Designing a minibinder for a plant lipid-transfer protein

The target was the non-specific lipid-transfer protein of Dioscorea cayennensis subsp. rotundata.

Target sequence: MKTNIVTTKTTICTLLLLLLFSTSLHLSSAAATVTCNTITTEAAPCLGFITGKVPRPPAACCTGLKQIVKSGTTVTARRAICQCMKNAIKEFPGVKEKFLSQLPKACHVSVSFPISSHTNCNKVH

Starting minibinder: MSEEDKIIEAKMKIVEKDAEKRPEDPLLGALMKSLVEYSAVYLKDKKDPIARKIVLFLLKLHIQQSTNNPELQQIFKDIYEIVEAQQ

Co-folded model of the target and the binder:
Amino acid sequence: MKTNIVTTKTTICTLLLLLLFSTSLHLSSAAATVTCNTITTEAAPCLGFITGKVPRPPAACCTGLKQIVKSGTTVTARRAICQCMKNAIKEFPGVKEKFLSQLPKACHVSVSFPISSHTNCNKVH
Amino acid sequence: MSEEDKIIEAKMKIVEKDAEKRPEDPLLGALMKSLVEYSAVYLKDKKDPIARKIVLFLLKLHIQQSTNNPELQQIFKDIYEIVEAQQ
């Protein structure tokens, strides 16, 4: 019984740290600006489709793209997203423009700018 | 099929089963399922350097995102080490 008291205190501290960490992540997301690490992570499941390794975007790709679009709530955010995607496209080998151009339709997602290594992000509205 | 490939497949079955138990975080479950799909693509054509890079990139993301689940994180690390060595 006394070991349970010490174990419970340790478990409560661990749970409080996990809750604070989860709350911190949630509060950061709710108050946060768009980061390229977040955009790249959400888009990573699309890599097999945009390189031609799979014939259709997996569910995670389309879910991630929807999250990316949802985070573009202002012109500033949409331009930041555009630049993050453009940089990531240029850095990952084997990405094909024809598969990039097919993504919005294949996922049934409306985007406010072309997904391409050539998009002028300063002209995104 | 090599013994290392069989180890990758066995560990990916664990990942796939864990992904199905995550209704509270459907994006994480979907990310894990895409890793399983792309690992199968890699195992079918191990000469493809792009397929290998995709798997390694996704494994690195999953290692970073699983710090709160050390058993699952170790599975991702084990697979990463095997795939990285298979050049």

Every structure and outcome here came from computation, and no affinity was measured.

Trial 1 changed the binder's leucine 58 to aspartate, and predicted affinity stayed about where it was. The leucine, in helix 3, had rested against the target's Ala44, while the aspartate only grazed Ala44 and Leu47. That small hydrophobic contact apparently contributed little, and the starting sequence remained the working design.

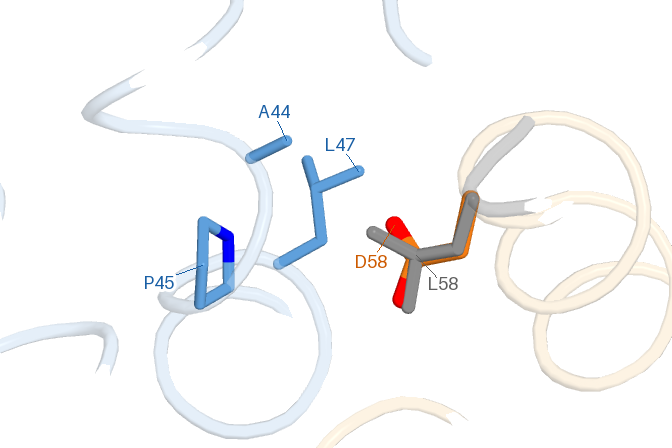
Leucine 58 to aspartate near target Ala44, Pro45 and Leu47, with the old side chain gray, the new one orange and target residues blue. Throughout, dashed lines are the polar contacts of just the one model drawn; the text goes by what most predictions agree on, which may be fewer bonds.

Trial 2 swapped leucine 27 to lysine and came out ahead of the working design in predicted binding. This loop residue gave up a contact with the target's Thr63 for a salt bridge with Glu42. Binder Leu31 also reached target Ala60, and binder Leu61 reached Thr41. The charge pair plausibly helped, as may the closer fit around it. Lys27 was carried forward.

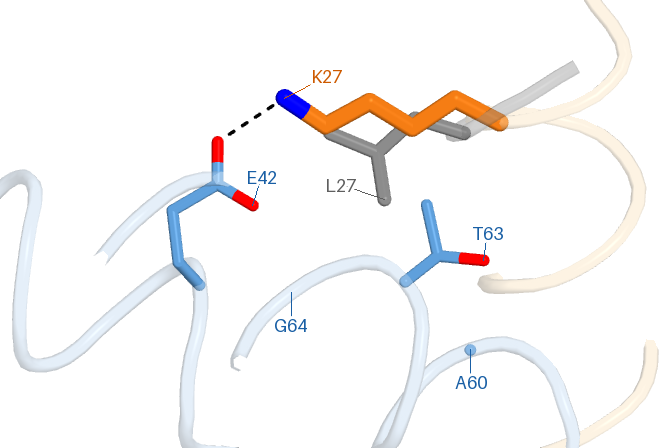
Leucine 27 to lysine, with target Glu42, Ala60, Thr63 and Gly64.

Trial 3 combined lysine 27 to methionine, isoleucine 54 to valine and leucine 58 to glutamine. According to the model, binding fell sharply. Methionine lay against target Thr63 and Gly64, without the salt bridge. The smaller valine still touched target Leu47 and Phe92, and glutamine hydrogen-bonded to the backbone of Ala44. Lost charge and thinner packing could each have outweighed that new bond.

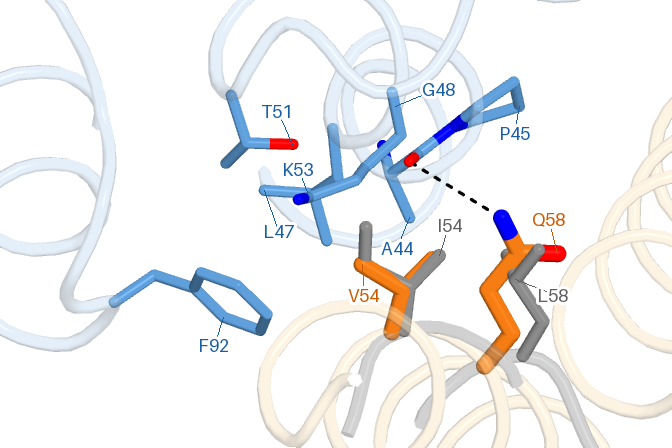
Isoleucine 54 to valine and leucine 58 to glutamine, with target residues including Ala44, Leu47 and Phe92.

Trial 4 took serine 34 to tyrosine, isoleucine 54 to tryptophan and leucine 58 to phenylalanine. The predicted affinity was a steep decline from the working design, and the model could not place the binder reliably. The original residues had met the target's Pro58, Leu47, Phe92 and Ala44. Putting large rings at all these sites probably overcrowded the interface.

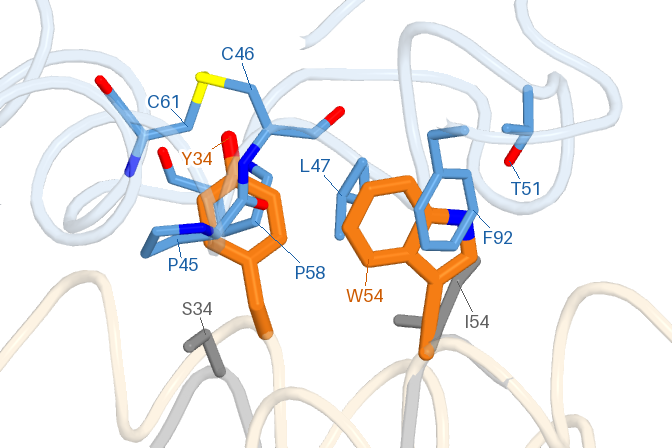
Isoleucine 54 to tryptophan and serine 34 to tyrosine, laid onto the earlier pose near target Pro45, Leu47, Pro58 and Phe92.

In trial 5, what lysine 27 to serine, glutamate 37 to phenylalanine and lysine 53 to glutamine produced was much weaker predicted binding. The short serine held no lasting contact with the target. Phenylalanine touched target Val54, as glutamate had, and the binder's residue 53 shifted from target Pro93 to Phe92. Losing the bridge to Glu42 was again a suspect, though it was not tested alone.

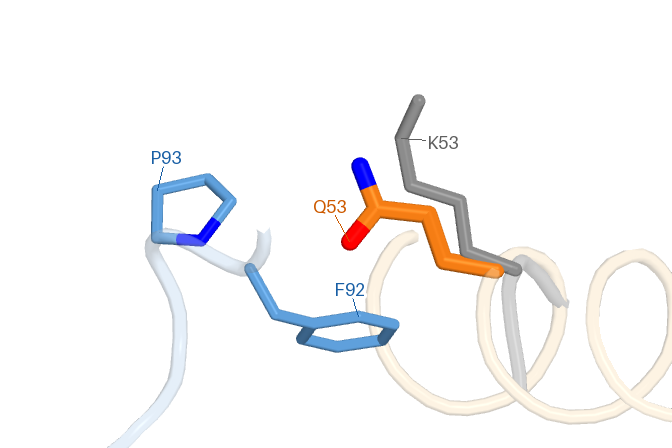
The binder's lysine 53 to glutamine, beside target Phe92 and Pro93.

Trial 6 changed only glutamate 37 to aspartate, and expected affinity dropped a long way. In helix 2, glutamate had leaned on the target's Val54. Aspartate, with the same charge but one carbon fewer, lost that contact, and binder Tyr38 lost target Pro58. This suggested that the position needed enough reach to cover a nonpolar patch.

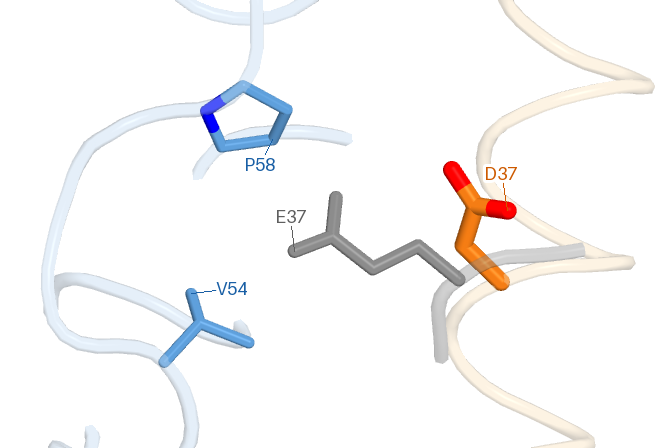
Glutamate 37 to aspartate, with target Val54 and Pro58.

Trial 7 brought alanine 30 to glycine, glutamate 37 to leucine and leucine 58 to isoleucine. Against the working design, the prediction was better. Leucine covered both Val54 and Pro58 on the target, glycine merely brushed Ala60, and isoleucine kept the contact with Ala44. Binder Ile54 also gained target Thr51, and binder Phe57 gained Phe92. A hydrocarbon side chain on a nonpolar patch was an appealing explanation, but the swaps shared the credit, and all three were kept.

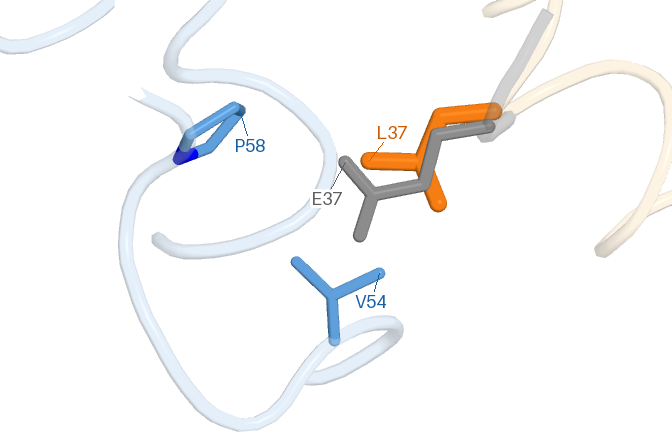
Glutamate 37 to leucine, with target Val54 and Pro58.

Trial 8 changed the binder's leucine 31 to methionine, lysine 53 to leucine and isoleucine 54 to asparagine. The model indicated a large loss of binding and offered no dependable arrangement. Leu31 had sat on target Pro45, and binder Lys53 had only skimmed Phe92 and Pro93. Ile54 had nestled among target Leu47, Thr51 and Phe92, so a polar amide there seemed the likeliest problem.

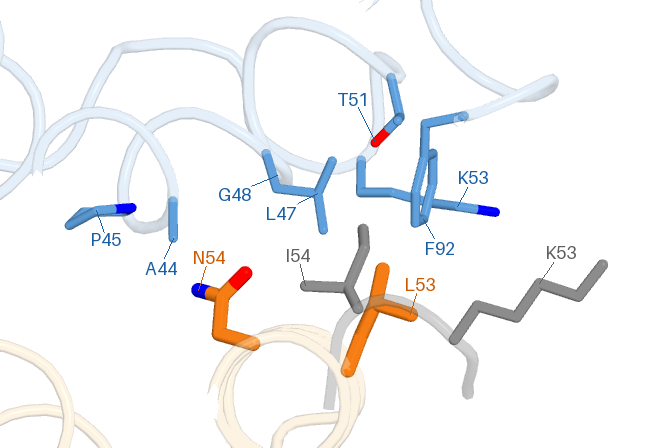
The binder's isoleucine 54 to asparagine and lysine 53 to leucine, with target residues including Leu47, Thr51 and Phe92.

Trial 9 tried tyrosine 38 to glutamate, aspartate 48 to glutamate and phenylalanine 57 to asparagine. Predicted affinity showed a severe decline, with the docking left uncertain. Tyr38 had hydrogen-bonded to the target backbone at Pro45 and Gly48, and Phe57 had covered target Thr40, Ala44, Leu47 and Phe92. Removing both rings probably stripped out much of the packing. Lengthening the binder's loop residue Asp48 may also have disturbed its salt bridge with target Lys53.

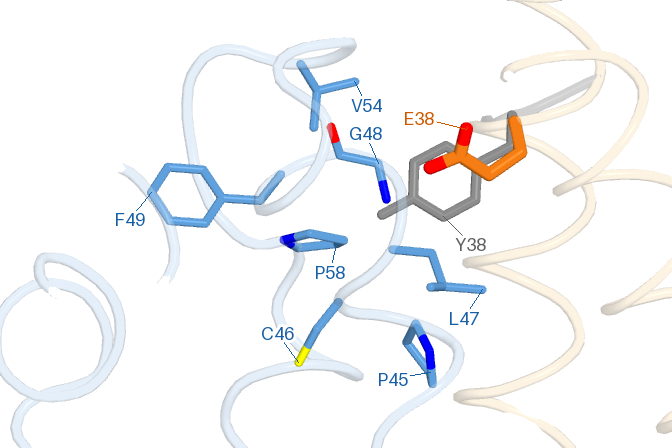
Tyrosine 38 to glutamate, laid onto the earlier pose near target Pro45, Gly48 and Val54.

In trial 10, methionine 32 to glutamine, lysine 33 to glutamine and serine 34 to alanine yielded essentially unaltered predicted binding. Binder positions 32 and 33 had no persistent target contact before or after. Alanine sat on target Pro45 just as serine had, suggesting that the hydroxyl was dispensable. The working design was unchanged.

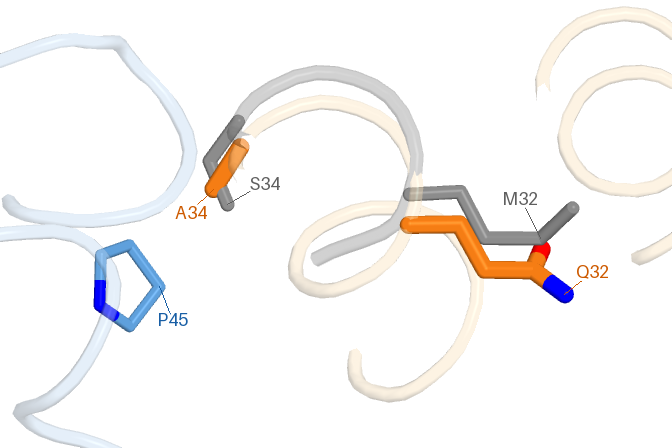
Serine 34 to alanine and methionine 32 to glutamine, with target Pro45.

With lysine 27 to arginine, leucine 37 to alanine and isoleucine 54 to glutamate in trial 11, expected affinity plunged, and no trustworthy complex emerged. Arginine preserved the charge that had paired with target Glu42. Alanine, however, offered little to cover target Val54 and Pro58, and glutamate brought a charge to the site beside Leu47 and Phe92. Either could have been costly.

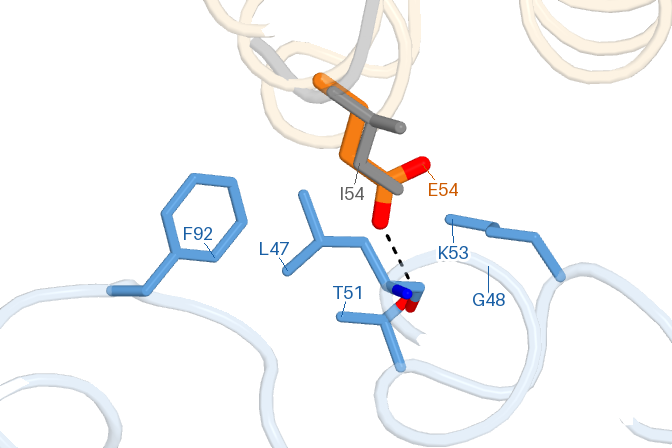
Isoleucine 54 to glutamate, with target residues including Leu47, Thr51 and Phe92.

Trial 12 made three swaps in helix 3: alanine 51 to valine, isoleucine 54 to methionine and phenylalanine 57 to methionine. Predicted binding was worse than the working design's. Valine made fuller contact with target Lys53, and both methionines still met target Leu47 and Phe92. But Met54 traded Thr51 for Gly48 and Lys53, while Met57 lost Thr40 and Ala44. Shape seemed to matter as well as hydrophobicity.

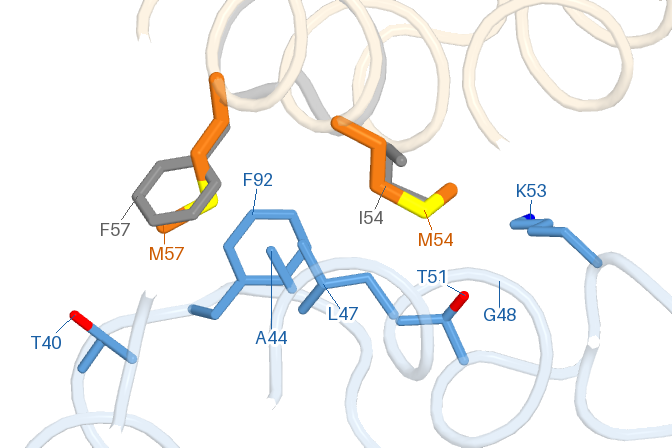
Isoleucine 54 to methionine and phenylalanine 57 to methionine, with target residues including Thr40, Ala44, Leu47 and Phe92.

Trial 13 swapped glutamate 24 to aspartate, which according to the model left binding unaffected. Neither side chain at this loop position engaged the target consistently. The same shortening that had hurt at position 37 thus had no contact to break here, and the swap was not kept.

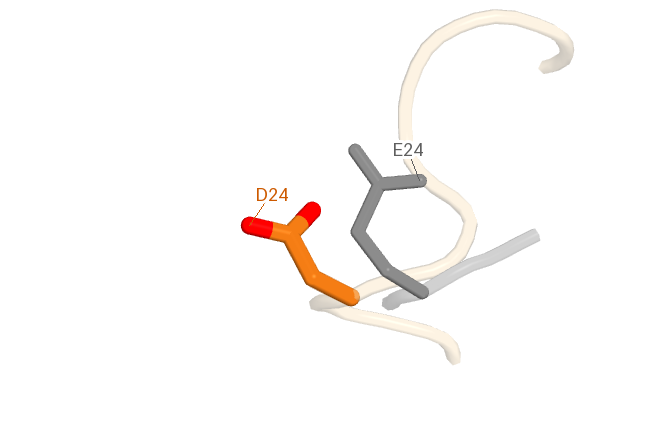
Glutamate 24 to aspartate, with no target residue close enough to be drawn.

Trial 14 changed tyrosine 38 to tryptophan alone, and the affinity forecast fell far below the working design. Tryptophan touched target Gly48, Lys53 and Val54, but lacked tyrosine's backbone hydrogen bonds and its contact with Pro45. Binder Leu31 and Ser34 also came off Pro45, and Lys27 lost its salt bridge. Despite new contacts elsewhere, the bulkier ring apparently unseated helix 2.

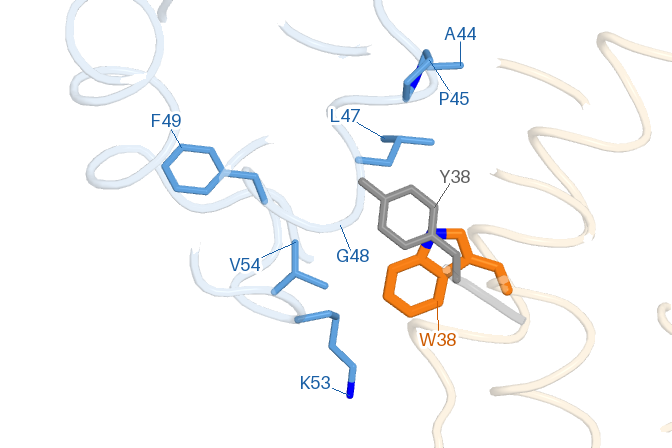
Tyrosine 38 to tryptophan, with target residues including Pro45, Gly48, Lys53 and Val54.

In trial 15, what alanine 51 to glutamate gave was much the same predicted binding. Glutamate lay against target Lys53, which alanine had only grazed, but formed no salt bridge. Binder Asp25 and Pro26 also reached target Gln67. These extra contacts brought no evident benefit, and Ala51 stayed.

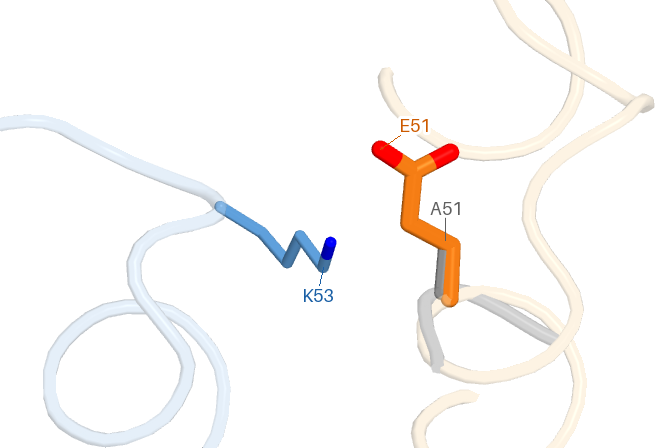
Alanine 51 to glutamate beside target Lys53, with the old binder laid onto the new pose.

Trial 16 introduced leucine 37 to methionine, isoleucine 58 to lysine and leucine 61 to alanine. Expected affinity decreased greatly, and the binder's position became uncertain. Leu37 had covered target Val54 and Pro58, Ile58 had met Ala44, and Leu61 had lightly touched Thr41 and Ala44. Several nonpolar contacts were at risk together, but since position 58 had tolerated aspartate, charge alone was no clear explanation.

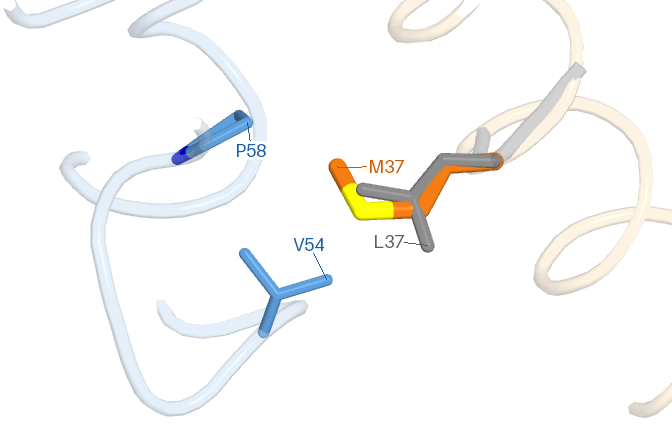
Leucine 37 to methionine, laid onto the earlier pose beside target Val54 and Pro58.

Trial 17 combined leucine 31 to lysine, leucine 37 to phenylalanine and isoleucine 50 to valine. Beside the working design, its predicted binding was far worse. Lysine exchanged contact with target Pro45 for a salt bridge to Glu42. Phenylalanine kept target Val54 but missed Pro58, and valine kept Thr51 and Lys53 but lost Pro93 and Gly94. The new charge pair seemingly could not repay the lost packing.

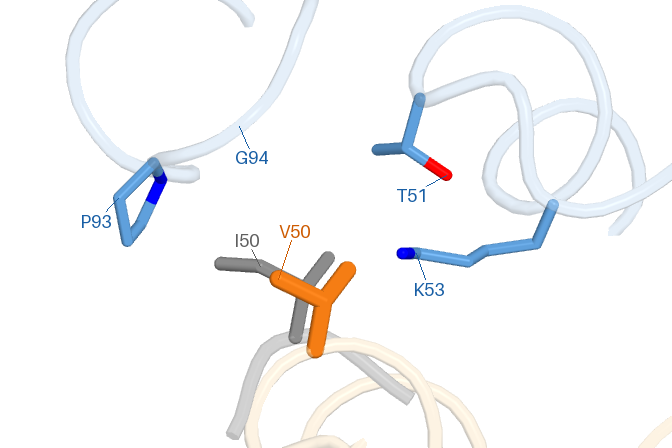
Isoleucine 50 to valine, with target Thr51, Lys53, Pro93 and Gly94.

Trial 18 took lysine 33 to glutamine, alanine 51 to leucine and histidine 62 to alanine. According to the model, binding increased. Leucine settled against target Lys53, whose long hydrocarbon stem can suit a nonpolar partner. Glutamine just brushed target Ala60, and position 62 stayed clear of the target. Binder Lys27 and Leu31 gained target Thr41, while losing the Glu42 salt bridge and the Pro45 contact respectively. The contacts did not single out a cause, since valine and glutamate had also reached Lys53 without a gain. All three swaps entered the working design.

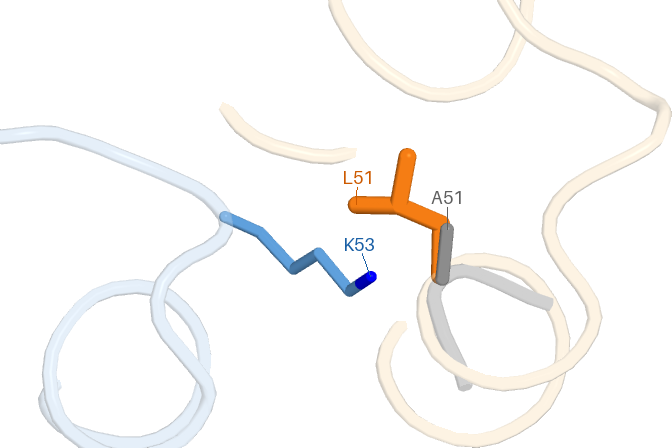
Alanine 51 to leucine, beside target Lys53.

Trial 19 changed proline 26 to serine, glutamine 33 to histidine and serine 34 to glutamate. Predicted affinity marked a major decline, and the model found no convincing placement. Pro26 had touched target Gln67, Gln33 had skimmed Ala60, and Ser34 had rested on Pro45. A larger, charged side chain may have fitted poorly against Pro45, or the binder's loop may have loosened without its proline.

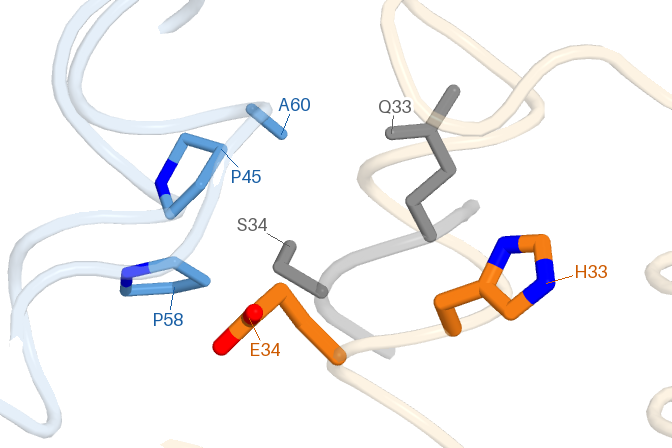
Serine 34 to glutamate and glutamine 33 to histidine, with target Pro45, Pro58 and Ala60.

The best design overall was the one from trial 18, with a confidently modelled interface and far better predicted binding than the start. It carried Lys27, Gly30, Gln33, Leu37, Leu51, Ile58 and Ala62.

Final minibinder: MSEEDKIIEAKMKIVEKDAEKRPEDPKLGGLMQSLVLYSAVYLKDKKDPILRKIVLFILKLAIQQSTNNPELQQIFKDIYEIVEAQQ

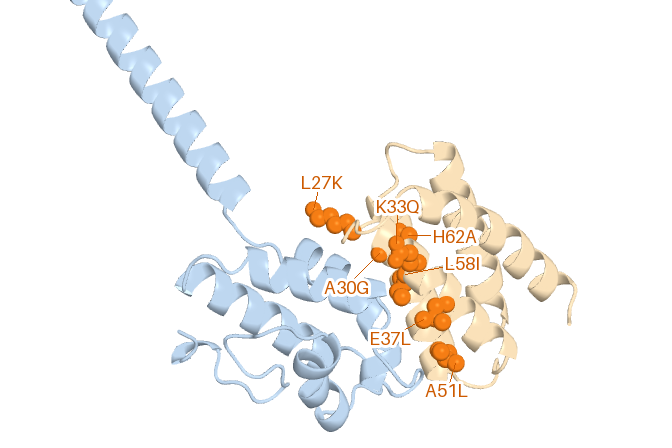
The whole final complex, with the target pale blue, the binder pale orange and side chains that differ from the start as orange spheres.

So what did this target want? The predictions favored a closely fitted, mostly nonpolar face on binder helices 2 and 3. Tyrosine at 38 hydrogen-bonded to the target backbone at Pro45 and Gly48, and even tryptophan was a poor substitute. Beside it, the favored designs had leucine at 37, toward target Val54 and Pro58, and a small residue at 34 against Pro45. Isoleucine at 54 and phenylalanine at 57 covered target Leu47 and Phe92. Every variant replacing either fared worse, although always with other swaps present.

Around that core, the predictions favored binder Ile50, Leu51 and Asp48 near target Lys53, with the aspartate supplying a salt bridge. Lysine beat leucine at binder position 27, though its bridge to target Glu42 proved dispensable. Binder positions 24, 32 and 33 tolerated the polar swaps in trials 10 and 13, and 58 accepted aspartate. The predictions argued against crowding the core with bigger rings, putting polar or charged groups at 54 or 57, shortening the side chain at 37, and giving up a good nonpolar fit for an extra hydrogen bond or salt bridge.